# A nanobody against a clostridial helix-turn-helix protein

This site mixes greasy helical surfaces, charged side chains and an exposed strand. A binder must cover the hydrocarbon while leaving buried charges and backbone groups with partners. The target is an HTH cro/C1-type domain-containing protein from Clostridia. All structures and binding effects here come from computer prediction, not from experiment.

Target sequence: MVDFGEKLKLLRKRSGLSQEQLAQRLGVTKGMVSSYETSMRMPSYPVLLKIAQLFHVSTDVLLGMESDERIDISGLTEKQKALVCDIITQFRESNG

Starting nanobody: QVQLVESGGGVVQTGDSLMLSCTVSGHIFGIIAMGWFRQTPRKQREFVAAISRNGIGAIYGNSVKGRFTVSRDNAKNMVYLRMNSLKPEDTAVYFCAVVEVSLDGNIIIIKPIYWGQGTQVTVSS

Backbone model:
């Protein structure tokens, strides 16, 4: 899971909000915001929705549900698929 | 903490070129694959490009293929996006990301792991 607390902290800081100001907008305590940002606690679903609305992002982004890009190559020729496999091998050689 | 800082954004005209940079810092165990994504305020992020650890392998989104080039300089911990023949549709916040890339059957999966802060590119008509 992508660290929700780090993402929330970044969004808050980019908006110029203190933890107290964010807490007021969400209807929670400053201590709750601190616990969210240190990953000690996850917000309830209603609070998560308020965060998403406040910062104009989807809940997928907040929850670290990766926006995986999925590219279907089933329509390619076998020669083209072989070239793709060669390219993907370059990405798998990350420990060199 | 991994930190990714994008730069080079700005306002340009249709047909112009622009180069974005991404500086990678913090605790990184080894050099890993990197990617570029972009987002308008009302859309989900769109994949732009990915580059392998050694800089030899690259994957591009269909909307930018042939116009954009991704590259990297591992000695400087920098990743670049050269954007040519810019169109108003390229207007977006561009994000640098650490990615994992794999192939599952006939599906290329590009998984962003860490994100930068973004840099605004605006292309005027």
């Amino acid at each position: 899971m992508v660290d929700f607390g780090e993402k929330l902290k970044l969004l808050r800081k980019r908006s110029g909000l203190s933890q107290e100001q964010l807490a007021q907008r969400l209807g929670v305590t400053k201590g709750m915001v601190s616990s969210y940002e240190t990953s000690m606690r996850m917000p309830s679903y209603p609070v998560l929705l308020k965060i998403a609305q406040l910062f104009h992002v989807s809940t997928d982004v907040l929850l670290g549900m990766e926006s995986d890009e999925r590219i279907d190559i089933s329509g390619l020729t076998e020669k083209q698929k072989a070239l793709v496999c060669d390219i993907i091998t370059q990405f798998r050689e990350s420990n060199g | 903490q991994v930190q990714l800082v994008e730069s080079g954004g700005g306002v340009v005209q249709t047909g112009d070129s622009l180069m974005l940079s991404c500086t990678v810092s913090g605790h990184i165990f080894g050099i890993i694959a990197m990617g570029w994504f972009r987002q308008t305020p009302r859309k989900q992020r769109e994949f732009v490009a990915a580059i392998s650890r050694n800089g030899i392998g690259a994957i591009y989104g269909n909307s930018v293929k042939g116009r954009f080039t991704v590259s990297r300089d591992n000695a400087k911990n920098m990743v670049y996006l050269r954007m040519n023949s810019l169109k108003p549709e390229d207007t977006a916040v561009y994000f640098c990301a650490v990615v994992e890339v794999s192939l599952d059957g006939n599906i290329i999966i590009i998984k962003p792991i860490y994100w930068g802060q973004g840099t605004q590119v605006t292309v005027s008509s």

Numbering runs sequentially along each chain, not by an antibody scheme. Each variant is built on and compared with the template, the best design so far.

## The CDR3 strand and its surroundings

The I107K + I108E + I110F variant is predicted to leave the binder less able to bind. In the template, binder Ile108 and Ile110 form backbone hydrogen bonds with target Ile71 and Glu69, and Ile108 rests against target Ile73, Val84 and Ile88. No reliable complex emerges for the variant, possibly because a carboxylate is costly in that greasy patch.

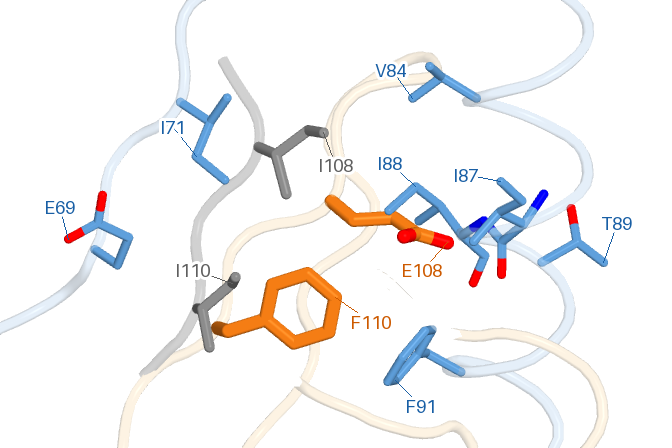
I108E and I110F overlaid on the template's pose near target Glu69, Ile71, Val84 and Ile88, with old side chains gray, new ones orange and target residues blue. Here and below, any dashes link polar atoms that lie close in one sampled model; the description keeps to bonds found in a majority of the models.

Consider I32L + N106D + I109V + I113L. Predicted affinity stays about level. Binder Asp106 keeps the backbone bond to target Ile73 and adds a salt bridge with target Lys81, while the shorter binder Val109 loses target Arg70. The pose shifts, and gains may offset losses. The template stays.

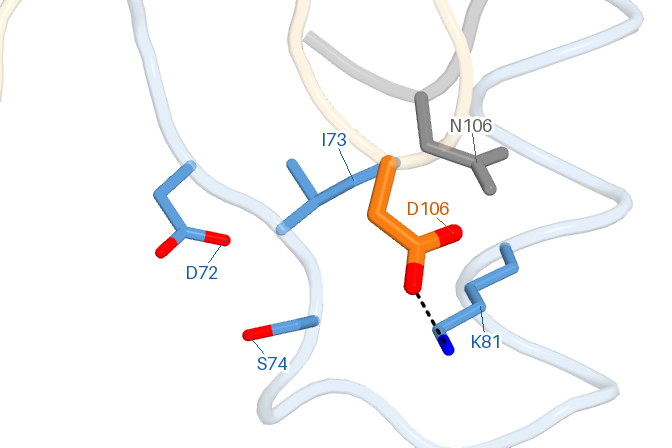
N106D beside target Ile73, Ser74 and Lys81.

The modelled interaction of R53P + I107F + I110M loses strength. Binder Arg53 originally meets target Ser94, Ile107 lies over target Arg70 and Asp72, and Ile110 pairs with target Glu69. The variant's placement is uncertain, but losing β-branched residues, which favor strands, may weaken the pairing.

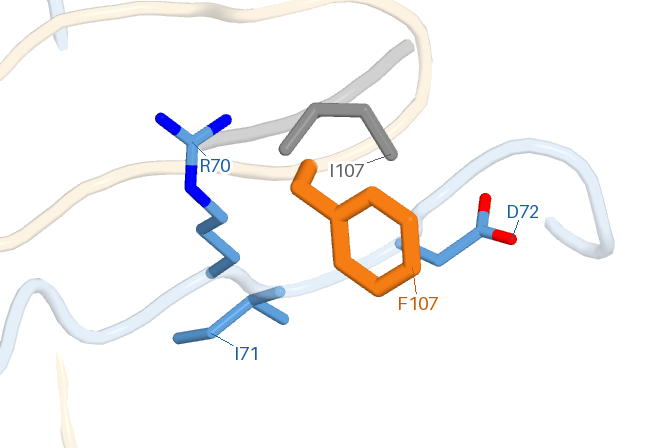
I107F overlaid on the template's pose near target Arg70, Ile71 and Asp72.

## The target's helical surfaces

N54Y + E100W + K111S is predicted to bind far better and becomes the template. Binder Glu100 had no steady contact, whereas Trp100 lies against target Glu6, Lys7 and Leu10. Binder Ser111 hydrogen-bonds to target Lys7 and Asp68, although Tyr54 gives up the bond to target Gln90. The pose shifts, bringing CDR1 onto target Arg14. Covering this helix with a broad ring plausibly helps, though no replacement is isolated.

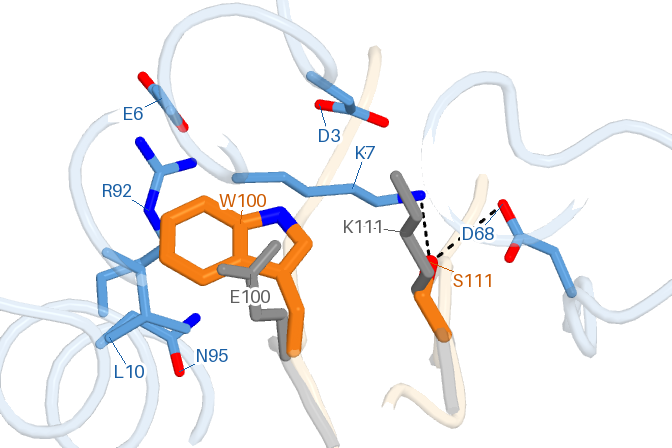
E100W and K111S, with the old binder overlaid on the new pose, near target Glu6, Lys7, Leu10 and Asp68.

With I28T + I56R + S102H + I113F, computed affinity rises, and all four carry forward. Binder Phe113 keeps isoleucine's contacts with target Lys7 and Val61 and also reaches Leu10 and Leu11, suggesting a better-filled hydrophobic patch. Binder Arg56 stays against target Gln90, His102 loses target Arg92, and Thr28 remains peripheral. Binder Asp104 now sits near the like-charged target Asp3.

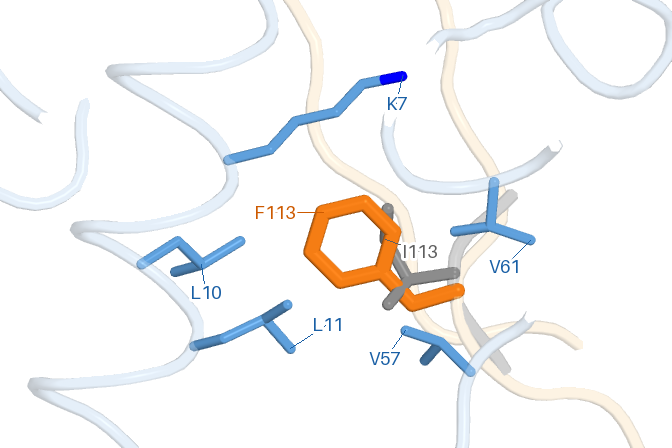
I113F among target Lys7, Leu10, Leu11 and Val61.

The interaction of I32S + A33D + D104R is predicted to weaken. Binder Arg104 exchanges that repulsion for a salt bridge with target Glu6. However, binder Ser32 loses target Arg14, and Asp33 puts a charge against target Phe91, a likely penalty that could outweigh the bridge.

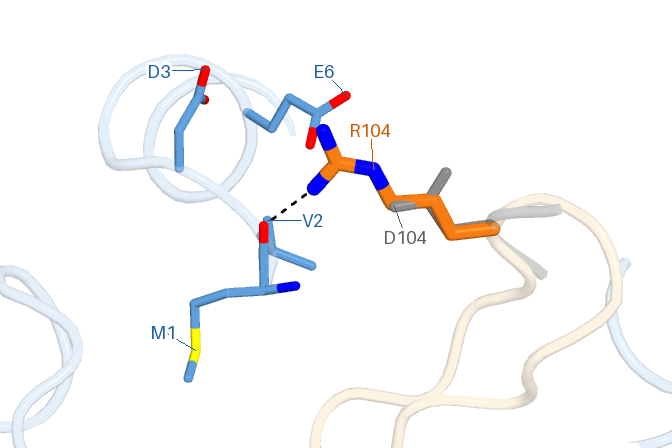
D104R near target Met1, Asp3 and Glu6.

I32Y + G57V + L103F is expected to bind less well. Binder Tyr32 keeps target Arg14, Val57 presses closer to target Ile87, Gln90 and Phe91, and Phe103 extends to target Ile73, Lys81 and Val84. Yet binder Phe47 loses target Ile71, and Ala50 loses target Phe91. Added bulk may displace existing packing.

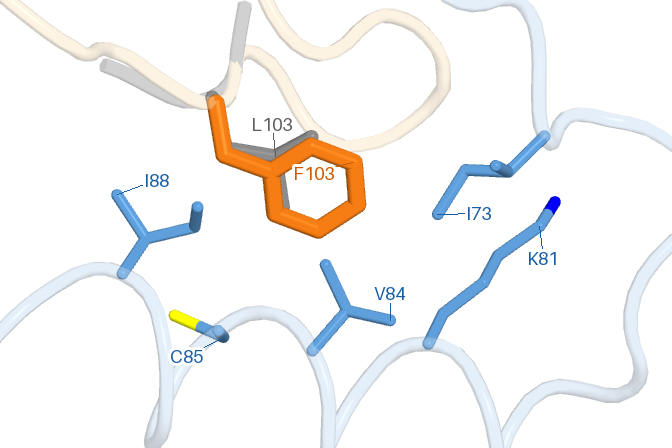
L103F near target Ile73, Lys81, Val84, Cys85 and Ile88.

Consider V101I + I110V + F113W. Predicted affinity falls steeply, and no dependable arrangement is found. Binder Val101 already touches target Phe91, and Phe113 already fits against target Leu10, Leu11 and Val61, so enlarging either may crowd the interface. Binder position 110 in the paired strand also changes.

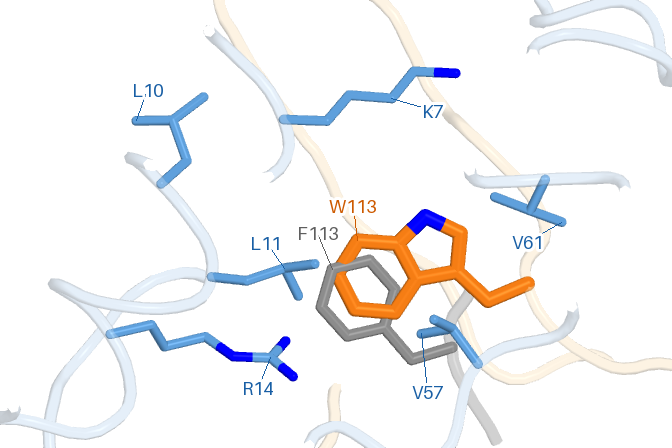
F113W near target Lys7, Leu10, Leu11 and Val61.

The modelled interaction of T28I + A58G + F113Y loses strength. Binder Tyr113 meets the same residues as phenylalanine, while Ile28 and Gly58 shed only light contacts. A hydroxyl among hydrocarbons may be costly, but the contacts do not settle the cause.

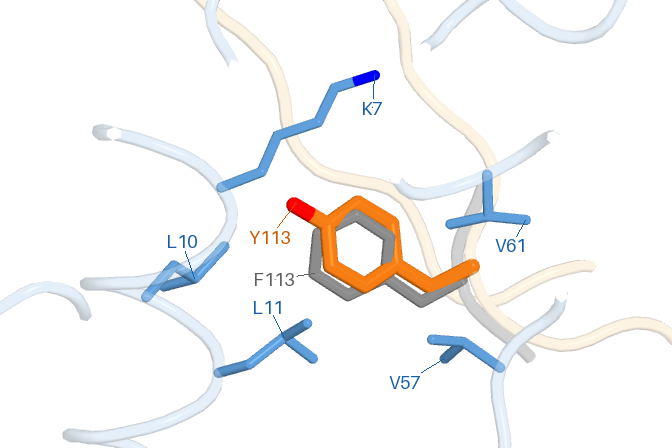
F113Y near target Lys7, Leu10, Leu11 and Val61.

I51V + H102R + D104R is predicted to bind better and becomes the template. Where histidine only grazed target Ile88, binder Arg102 forms salt bridges with target Asp3 and Asp68. Binder Arg104 pairs with target Glu6, and Val51 changes little. Positive charge seems to suit this acidic surface, suggesting that the earlier setback with D104R came from its companions.

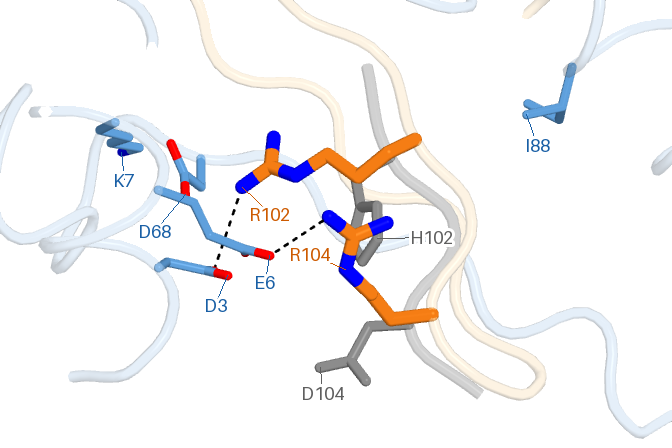
H102R and D104R near target Asp3, Glu6 and Asp68.

## The strand and the flanking loops

With R56T + N106Y + I110A, computed affinity drops sharply and the binder's position is unresolved. In the template, binder Arg56 contacts target Gln90, while Asn106 and Ile110 make backbone bonds to target Ile73 and Glu69. Alanine can make such bonds too, but favors a strand less than isoleucine does, which may matter here.

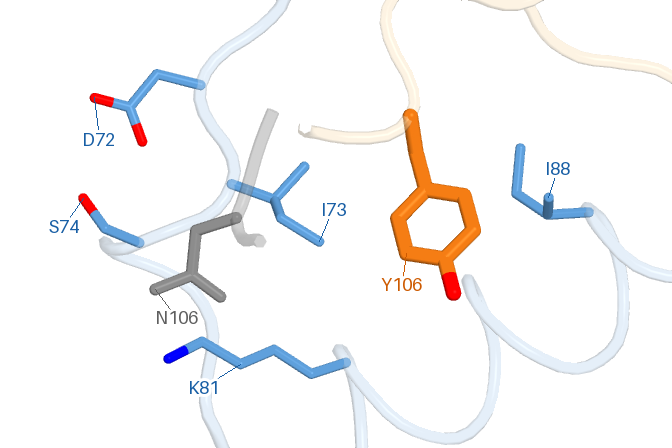
N106Y overlaid on the template's pose near target Ile73, Ser74 and Lys81.

The interaction of I32Y + A58V + P112D is predicted to be far weaker, with no trustworthy pose. Binder Ile32 and Ala58 made only glancing contacts, and Pro112 lay against target Ser67. An aspartate there might be repelled by the neighbouring target Asp68.

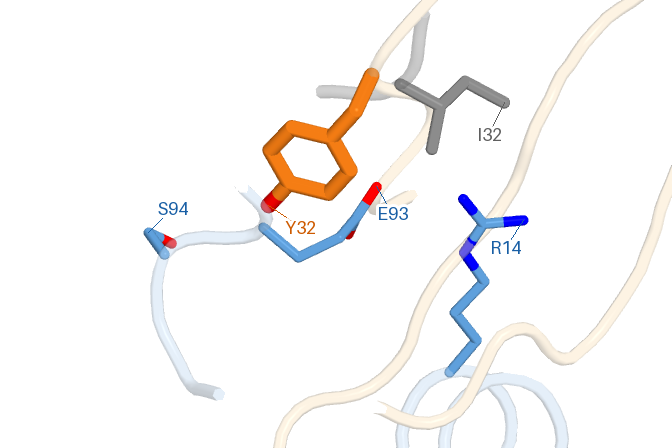
I32Y overlaid on the template's pose near target Arg14, Glu93 and Ser94.

G30S + R102S + S111K + F113L is expected to bind far less well, and its placement is unreliable. Binder Gly30 had no steady partner, but the other replacements remove the salt bridges of binder Arg102, the hydroxyl that Ser111 offered target Asp68, and the ring of Phe113. Any of these losses could contribute.

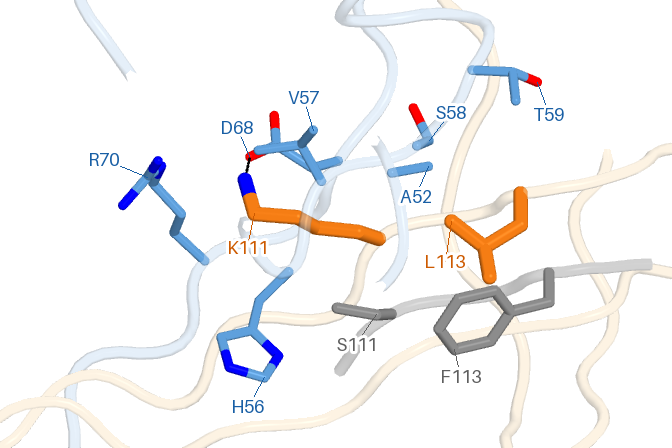
F113L and S111K near target His56, Val57, Asp68 and Arg70.

Consider I31T + I32S + P112L. Predicted affinity rises, giving a new template. Binder Ser32 now sits against target Arg14, Thr31 brushes target Glu93, and Leu112 makes only light contacts around target Ser67. In the binder's framework, Phe37 and Arg45 reach target Glu69, the latter through a salt bridge. Removing proline may let the loop settle differently, although binder Ile108 loses target Ile88.

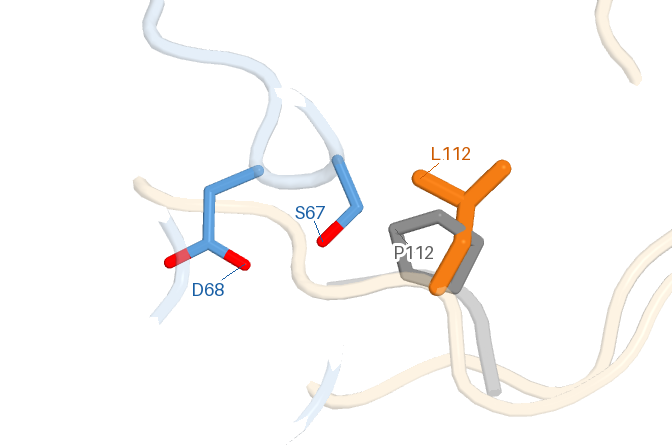
P112L beside target Ser67 and Asp68.

The modelled interaction of R53H + R102H + I110E weakens greatly, leaving no credible complex. Binder Arg53 made only faint contacts, but Arg102 bridged target Asp3 and Asp68, which a mostly neutral histidine would do poorly. Binder Glu110 would also bring negative charge beside target Glu69.

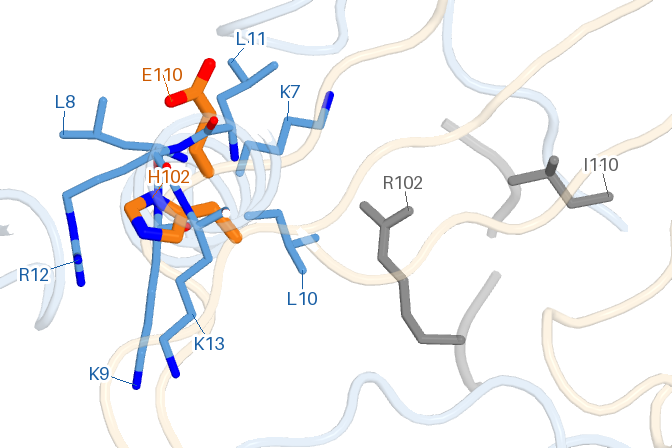
I110E and R102H overlaid on the template's pose, with target Lys7 through Lys13 drawn.

S52Y + I108T + I109V is predicted to bind far worse and cannot be placed with confidence. Binder Ser52 fitted against target Gln90 and Phe91, where tyrosine may lack room. Threonine at binder position 108 would bring a hydroxyl toward target Ile73 and Val84. I109V, beside target Asp68, was tolerated earlier and seems a less likely cause.

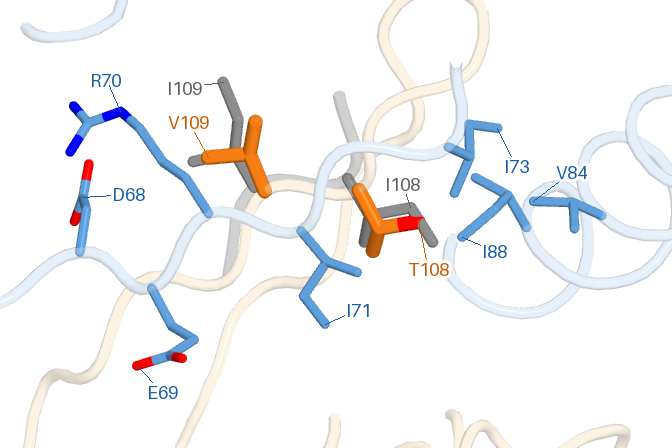
I108T and I109V overlaid on the template's pose near target Asp68, Ile71, Ile73 and Val84.

With S32L + G57N + L103E, computed affinity falls sharply, again without a dependable pose. Binder Ser32 contacted target Arg14, Gly57 skimmed target Gln90 and Phe91, and Leu103 covered target Ile88. Putting a charge against that isoleucine is a plausible cost.

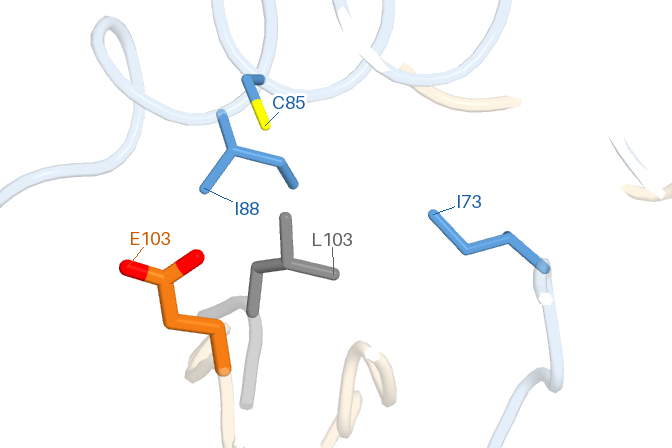
L103E overlaid on the template's pose near target Ile73, Cys85 and Ile88.

## What this target wants

The best design is the I31T + I32S + P112L variant, predicted to bind far better than the start. It also carries N54Y + E100W + K111S, I28T + I56R + S102H + I113F, and I51V + H102R + D104R.

Its sequence: QVQLVESGGGVVQTGDSLMLSCTVSGHTFGTSAMGWFRQTPRKQREFVAAVSRYGRGAIYGNSVKGRFTVSRDNAKNMVYLRMNSLKPEDTAVYFCAVVWVRLRGNIIIISLFYWGQGTQVTVSS

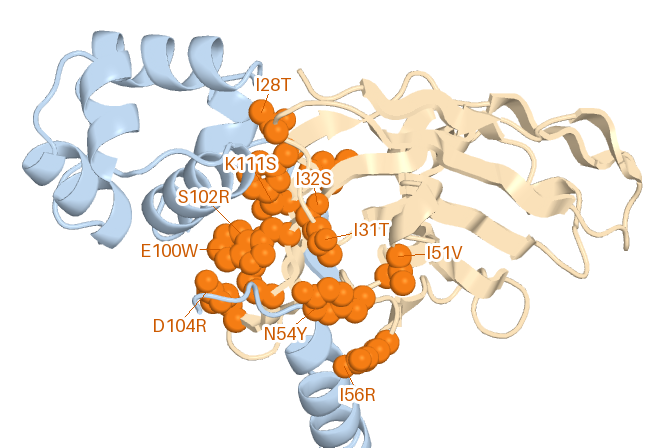
The final complex, with the target pale blue, the binder pale orange and side chains that differ from the start as orange spheres.

The predictions favor a CDR3 strand, binder positions 106 to 110, paired with target Glu69, Ile71 and Ile73, keeping isoleucine at 107, 108 and 110. Every variant that changes Ile110 fares worse, though always alongside other replacements.

Against the target's first helix, they favor aromatic rings at binder Trp100 and Phe113, with a small hydrogen-bonding Ser111 between target Lys7 and Asp68. Arginines at binder 102 and 104 suit the acidic patch of target Asp3, Glu6 and Asp68. Target Phe91 is best met by the binder's compact Ala33, Ala50, Ser52 and Val101, and target Ile88 by binder Leu103.

The predictions disfavor acidic residues at binder 33, 103, 108 and 110, extra bulk around target Phe91, and anything larger or more polar than phenylalanine at binder 113. Because replacements come in groups, each preference remains an inference.